Student: The target is a DUF6756 family protein from an unclassified Paenibacillus: MDSLSVRAEICASFVDKDYSKLRDIIQDEFIWFIAEDRYDKLWLYEGKTATILQVIPELCRLNEYYLISKKLHWLLCEDHHDMLHLSGQPIIDRWMRYESSNP

The starting nanobody, numbered sequentially, is: QVQLVESGGGLVQAGGSLRLSCAASGATISRFIMTWFRQAPGKEREFVAAVNGGTGATTYLPSVKGRFTISRDNAKNTVYLQMSSLKPEDTAVYYCGGLPRRPFSSDDPLGYWGQGTQVTVSS

Predicted starting complex, target first:
Amino acid sequence: MDSLSVRAEICASFVDKDYSKLRDIIQDEFIWFIAEDRYDKLWLYEGKTATILQVIPELCRLNEYYLISKKLHWLLCEDHHDMLHLSGQPIIDRWMRYESSNP
Amino acid sequence: QVQLVESGGGLVQAGGSLRLSCAASGATISRFIMTWFRQAPGKEREFVAAVNGGTGATTYLPSVKGRFTISRDNAKNTVYLQMSSLKPEDTAVYYCGGLPRRPFSSDDPLGYWGQGTQVTVSS
């Protein structure tokens, strides 16, 4: 079991809302989705990555949401300032490869 | 440095109850979404429950709803999982986690997880 302390190592603008990029970067078939809406209600879902990414743009009134590796190897958060925060070497490596291939 | 330390695990007979605790240090739990998840031998990790440390709002996966209760005590900076009507299939290592609610920066950790506490439910 890896250490459970995780830090943000990439913080990048996500104003373009390109969820297809996230689908390419997240290799896990199933992930956890945790979200807090603007009414401070808490949502939790485990499901297919593709389904979760398809649903997120249809949700409104979220403060923040988290996508979490079930093995706890990486985290992704979109905050309410349209910034993505990524932590964990596997997702960082895939992000960097994507950026290099799609300038 | 934020640390989460789980305790309260042990061996219990089916139908019994157990209360897990997660003591946080280096951060104030009211600023976090606090979570419990578990992993049984040979199985993938499974989410159990979450509580908004500030508002107290909760959510549960259906498999434990009605049997488990997550709560927090901000004065003790501690999160609890009250488990009742325990079944052998609840046997697992239980982990506490925390997700900062806001704001984030590249210098702030996104999440924290403890080392786990073993729960064993005998038939």

Tutor: All structures and binding effects here are computed predictions, not laboratory measurements.

Student: Real talk, is P109->Y bad news for binding?

Tutor: No, the prediction is neutral. In CDR3, P109 only grazes the target's V6 and R7, while tyrosine rests against V6. However, the binder's G111 and W113 lose their backbone hydrogen bonds to the target's V6 and L4, which may offset that gain. We keep the starting design as the reference.

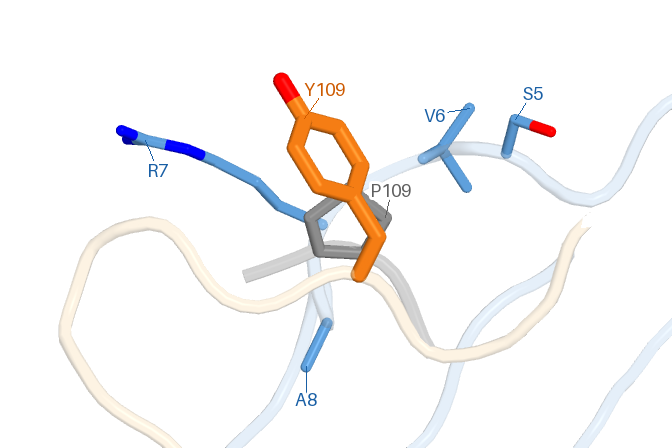
P109->Y near target residues S5, V6, R7 and A8, with the old side chain gray, the new one orange and the target's residues blue. Throughout, dashed lines are the polar contacts of just the one model drawn; a bond that most other predictions lack is treated as absent in the text.

Student: Does the P109->I mutant show enhanced affinity over the reference?

Tutor: No, predicted affinity is comparable. Isoleucine skims the target's V6 and R7 just as proline does, so the proline ring seems dispensable here. P109 stays.

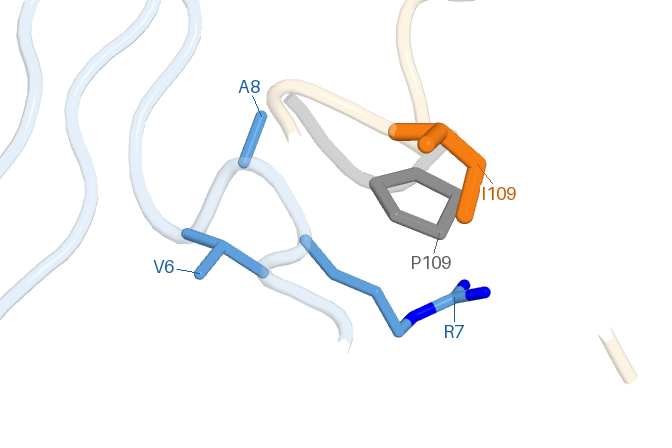
P109->I beside the target's V6, R7 and A8.

Student: Is binding diminished in the L99->S mutant?

Tutor: Yes, it is predicted to fall sharply. L99, in CDR3, nestles against I34, Y66 and I68, a hydrophobic patch on the target's strands. With serine, no reliable bound arrangement emerges, so its contacts are unknown. A small polar side chain probably cannot cover that patch. We keep leucine.

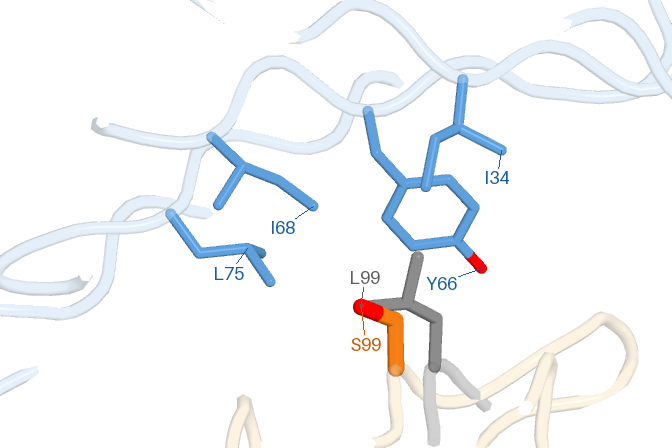
L99->S with the target's I34, Y66, I68 and L75.

Student: T59->Y: good idea or bad idea?

Tutor: Neither, really. Modelled binding holds steady. This CDR2 threonine lies against the target's L42, and tyrosine lies against L44 instead. Trading one leucine for another looks like an even exchange, and T59 stays.

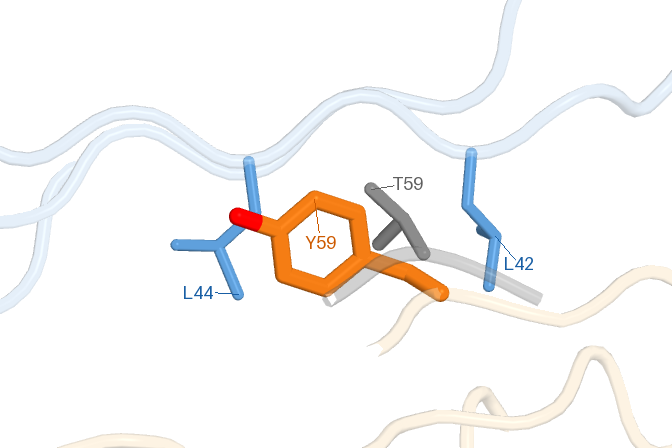
T59->Y near the target's L42 and L44.

Student: Is S106->N bad news for binding?

Tutor: No, it is expected to make little difference. The CDR3 serine brushes the target's A8 and C11. Asparagine also reaches R7, but every contact remains faint, so the reference stands.

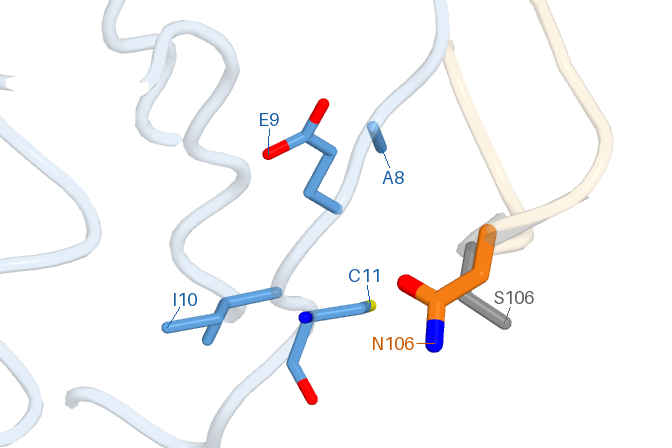
S106->N alongside the target's A8, E9, I10 and C11.

Student: Does N52->Y enhance affinity?

Tutor: No, predicted affinity is diminished. N52, in CDR2, hydrogen-bonds to the target's E36. Tyrosine preserves that bond and also presses against E36 and L42, so the contacts alone don't explain the drop. Perhaps a bulky ring is awkward beside a carboxylate that prefers polar surroundings. We keep asparagine.

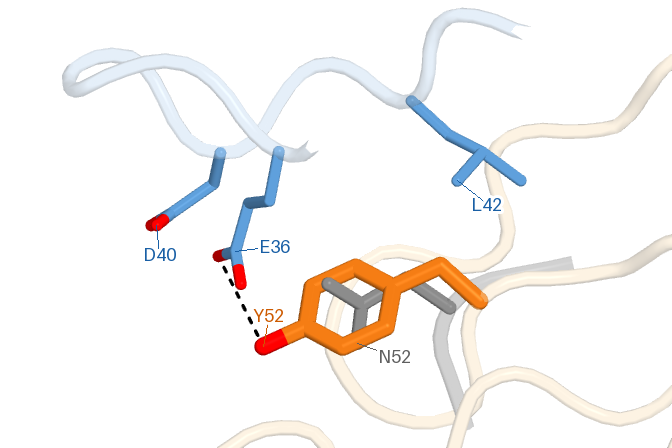
N52->Y with the target's E36, D40 and L42.

Student: Is binding diminished with I33->L?

Tutor: No, it is predicted to be enhanced. In CDR1, I33 meets the target's I34 and L42. Leucine, which branches farther from the backbone, keeps both and reaches Y66 too.

The surroundings also shift. The binder's E46 and L61 replace F37 and R45 against the target's W32, and the binder's F47 gains the target's L72, while L99 loses I34. The benefit may come from a better fit across this whole hydrophobic face. This mutant becomes the reference.

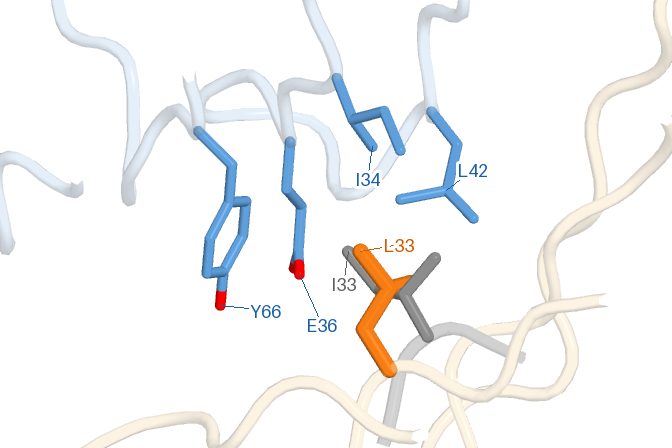
I33->L among the target's I34, E36, L42 and Y66.

Student: How about G54->D, good idea or bad?

Tutor: Neither, as computed binding stays level. Neither residue makes lasting contact with the target from this CDR2 position. Farther away, the binder's W113 shifts from the target's D2 and S3 toward L4 and V6, and backbone bonds form from W113 to L4 and from G111 to V6, with no net benefit. G54 stays.

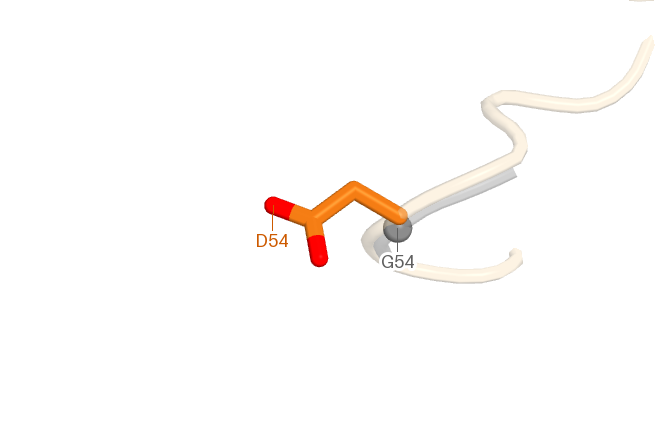
G54->D, with no target residue close enough to be drawn.

Student: Be frank, does F104->W hurt binding?

Tutor: No, the predicted effect is neutral. This CDR3 phenylalanine leans on the target's C77 and H85, and the larger tryptophan adds Y66 and D79. Meanwhile the binder's W113 loses touch with the target's D2. Covering more surface brings no evident advantage, so we keep F104.

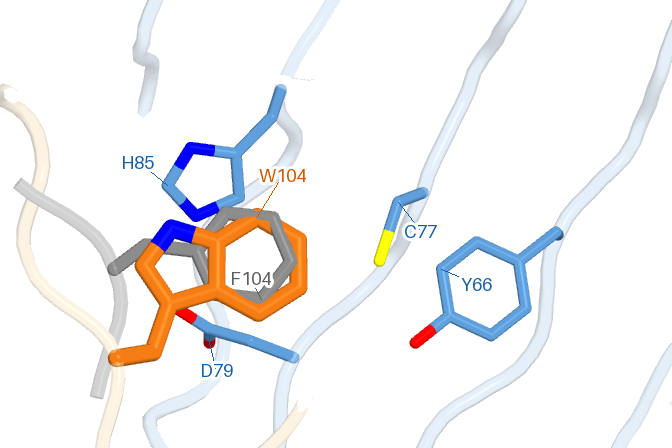
F104->W with the target's Y66, C77, D79 and H85.

Student: Does T55->S improve on the reference's affinity?

Tutor: No, the two are comparable in the prediction. T55, in CDR2, only just reaches the target's D40. Serine, a methyl group shorter, has no persistent contact, and the binder's W113 again leaves the target's D2. Neither loss seems to matter much, and the reference is unchanged.

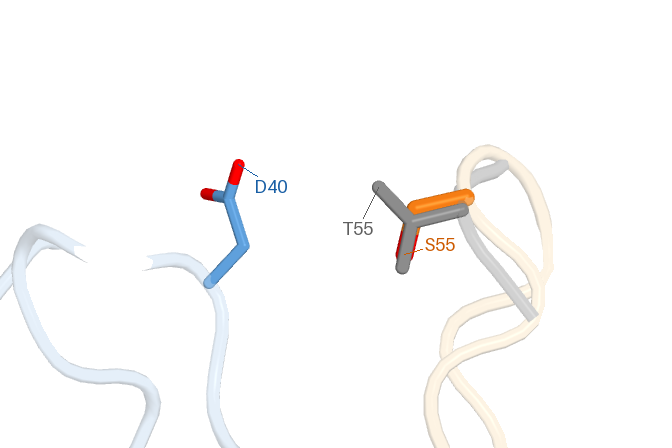
T55->S near the target's D40.

Student: Is binding diminished in the V51->I mutant?

Tutor: No, modelled binding is undiminished. Both side chains at this CDR2 position merely graze the target's L42. Elsewhere, the backbone of the binder's D107 gains a hydrogen bond to the target's R7, and W113 lets go of D2. The extra carbon is tolerated, but we stay with valine.

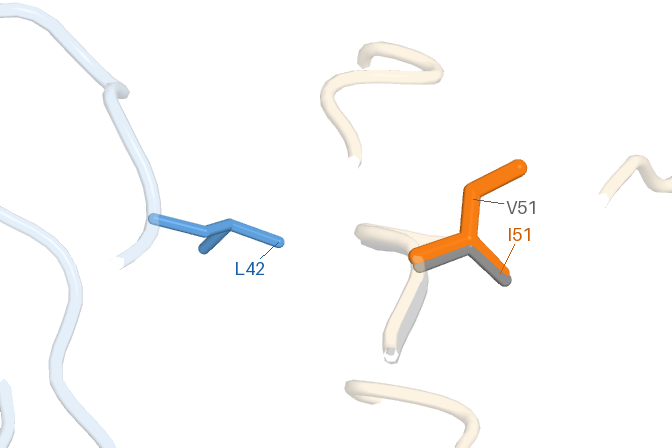
V51->I near the target's L42.

Student: And P100->Q, good idea or bad idea?

Tutor: Good idea, since predicted affinity rises. Proline and glutamine both hydrogen-bond to the target's Y66 through their backbone, so the side chain itself adds no contact. The gains lie around it: the binder's L99 regains the target's I34, R102 forms a backbone hydrogen bond to E64, and N52 settles against L42, although W113 loses D2.

Proline restricts backbone angles, so removing it may let CDR3 sit more comfortably. The reference is now I33->L/P100->Q.

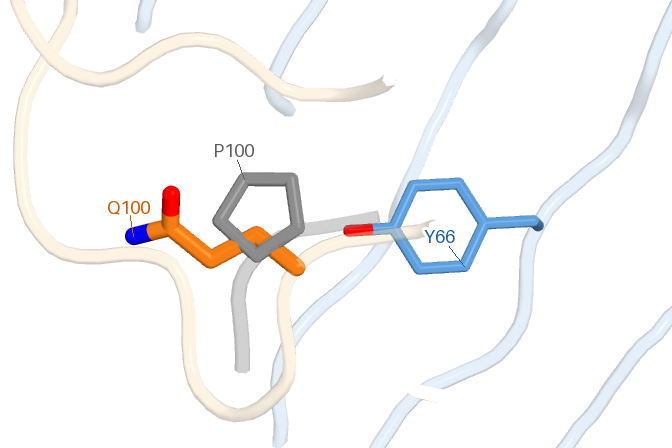
P100->Q beside the target's Y66.

Student: Is V51->W bad news?

Tutor: Yes, binding suffers in the prediction. Tryptophan has no more than valine's glancing contact with the target's L42. The binder's L33 and S106 gain contact with the target's I34 and E9, but E46 loses W32, F47 loses L72 and N52 loses L42. Since isoleucine is tolerated, the likely trouble is a much larger ring disturbing its neighbors. V51 stays.

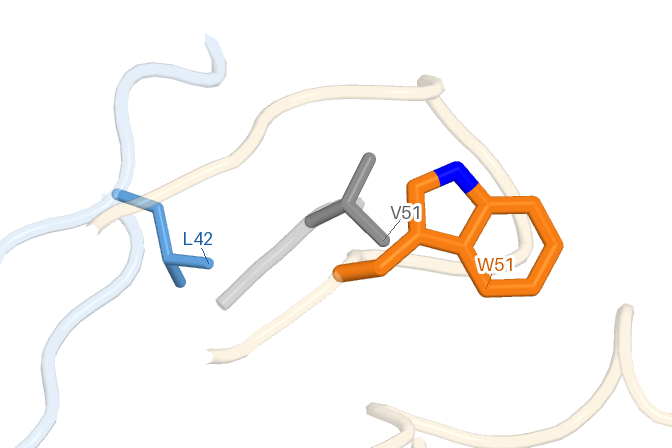
V51->W near the target's L42.

Student: Does the N52->L mutant show enhanced affinity?

Tutor: No, computed affinity is diminished. Leucine touches the target's E36, D40 and L42 but cannot make asparagine's hydrogen bond to E36, and the binder's L99 slips off I34. Tyrosine keeps that bond and also does worse, so I infer that this acidic spot prefers a side chain that is both compact and polar. We retain N52.

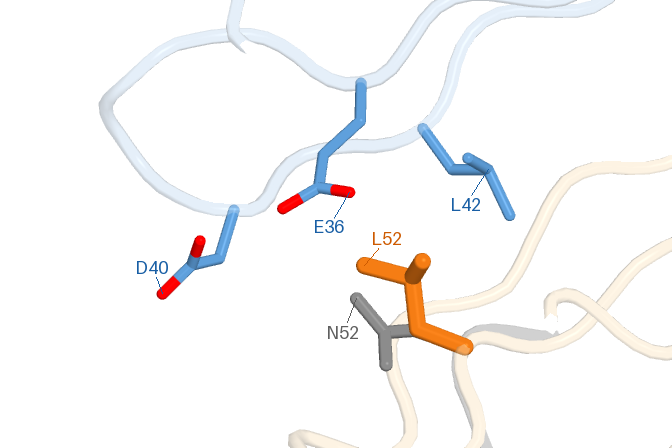
N52->L with the target's E36, D40 and L42.

Student: Does S106->I diminish binding?

Tutor: No, it is expected to stay about the same. Serine now skims the target's A8, E9 and C11, whereas isoleucine sits firmly against A8, E9 and I10. As with asparagine, nothing is gained overall, which suggests a permissive position. Serine stays.

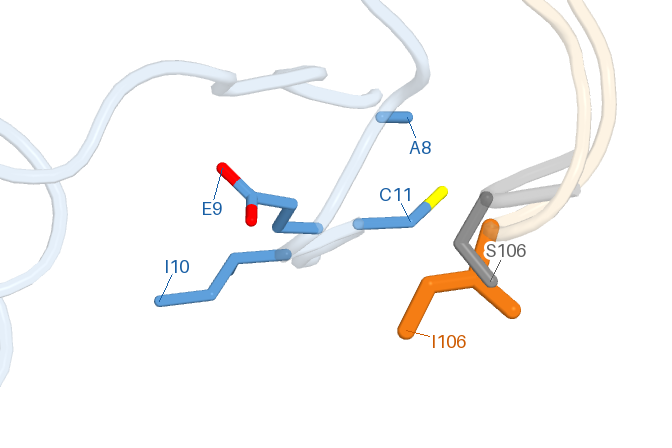
S106->I alongside the target's A8, E9, I10 and C11.

Student: G111->I: good idea or bad?

Tutor: Bad idea, as predicted binding drops. G111, in CDR3, pairs backbone to backbone with V6 on a target strand. Isoleucine reaches the target's L75 but loses that pairing, probably because its branched bulk pushes the chains apart.

The framework shifts too. The binder's R45 loses its hydrogen bond to the target's K71, E46 leaves W32, and E44 moves from K70 to K71. A new backbone bond from the binder's L110 to the target's E9 evidently doesn't compensate, so we don't adopt this mutation.

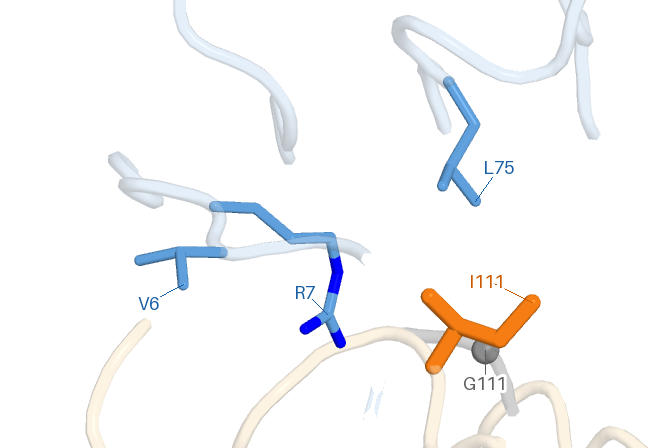
G111->I with the target's V6, R7 and L75.

Student: Real talk, is G111->A bad news for binding?

Tutor: No, good news: predicted binding rises. Alanine keeps glycine's backbone pairing with the target's V6 and lays its methyl group against that same residue. That seems to outweigh the binder's P103 losing the target's H85 and W113 losing L75. There appears to be room for a methyl but not for isoleucine, and alanine may also steady the backbone. The reference becomes I33->L/P100->Q/G111->A.

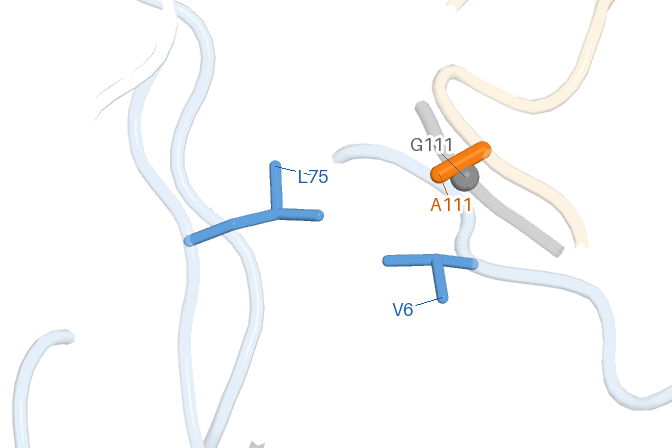
G111->A beside the target's V6 and L75.

Student: Does Y112->T enhance affinity over that reference?

Tutor: No, modelled affinity is comparable. At the end of CDR3, tyrosine rests on the target's S5, while threonine hydrogen-bonds to it. The binder's Q3, P103 and Q115 gain contacts with the target's S3, H85 and D2, respectively, but A111 and W113 lose their packing against V6. The changes seem to cancel, and Y112 stays.

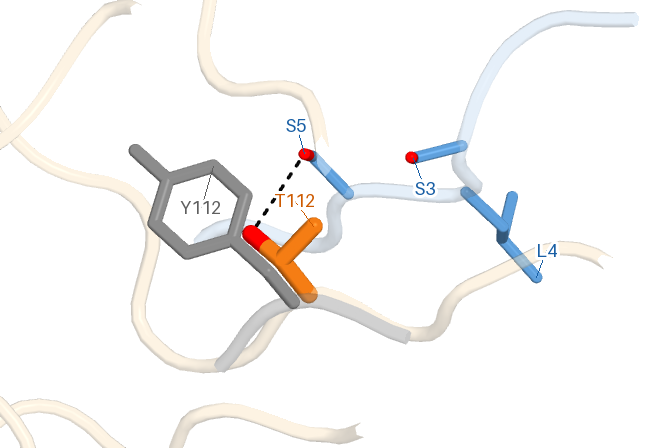
Y112->T near the target's S3, L4 and S5.

Student: Which design is best overall?

Tutor: It is I33->L/P100->Q/G111->A, predicted to bind far better than the starting nanobody, with a confidently modelled interface. Its sequence is: QVQLVESGGGLVQAGGSLRLSCAASGATISRFLMTWFRQAPGKEREFVAAVNGGTGATTYLPSVKGRFTISRDNAKNTVYLQMSSLKPEDTAVYYCGGLQRRPFSSDDPLAYWGQGTQVTVSS

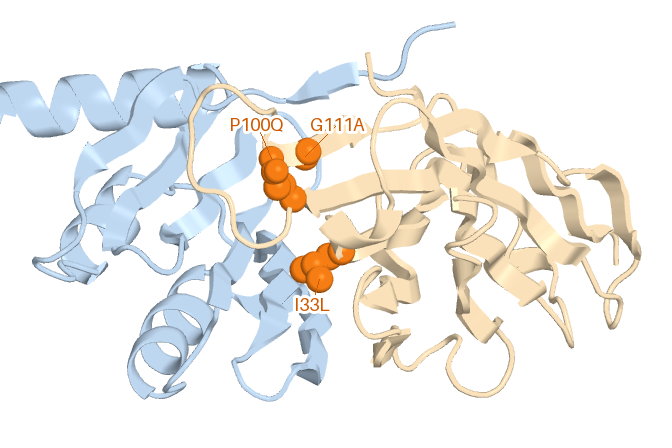
The whole final complex, with the target pale blue, the binder pale orange and the side chains that differ from the start as orange spheres.

Student: So what does this target want from a binder?

Tutor: The predictions favor hydrophobic cover for the target's strands. The binder's L99 meets I34, Y66 and I68, and leucine is preferred to isoleucine at binder position 33, which ends up against E36 and L42. Framework residues F37, R45, F47 and L61, not varied here, cover the area around the target's W32 and L72.

They also favor backbone pairing of the binder's L110, A111 and W113 with the target's V6 and L4, with alanine the best tried at 111. Glutamine is preferred to proline at 100, probably for its backbone freedom.

Polar partners complete the modelled interface. The binder's compact N52 hydrogen-bonds to the target's E36, while R101 and E44 form salt bridges with the target's E36 and K70, respectively.

The predictions argue against a small polar residue at binder position 99, a large ring at 51, a bulky or greasy replacement at 52 and branched bulk at 111. Positions 54, 55, 59, 104, 106, 109 and 112 tolerate the mutations tried, but extra contact there brings no predicted gain.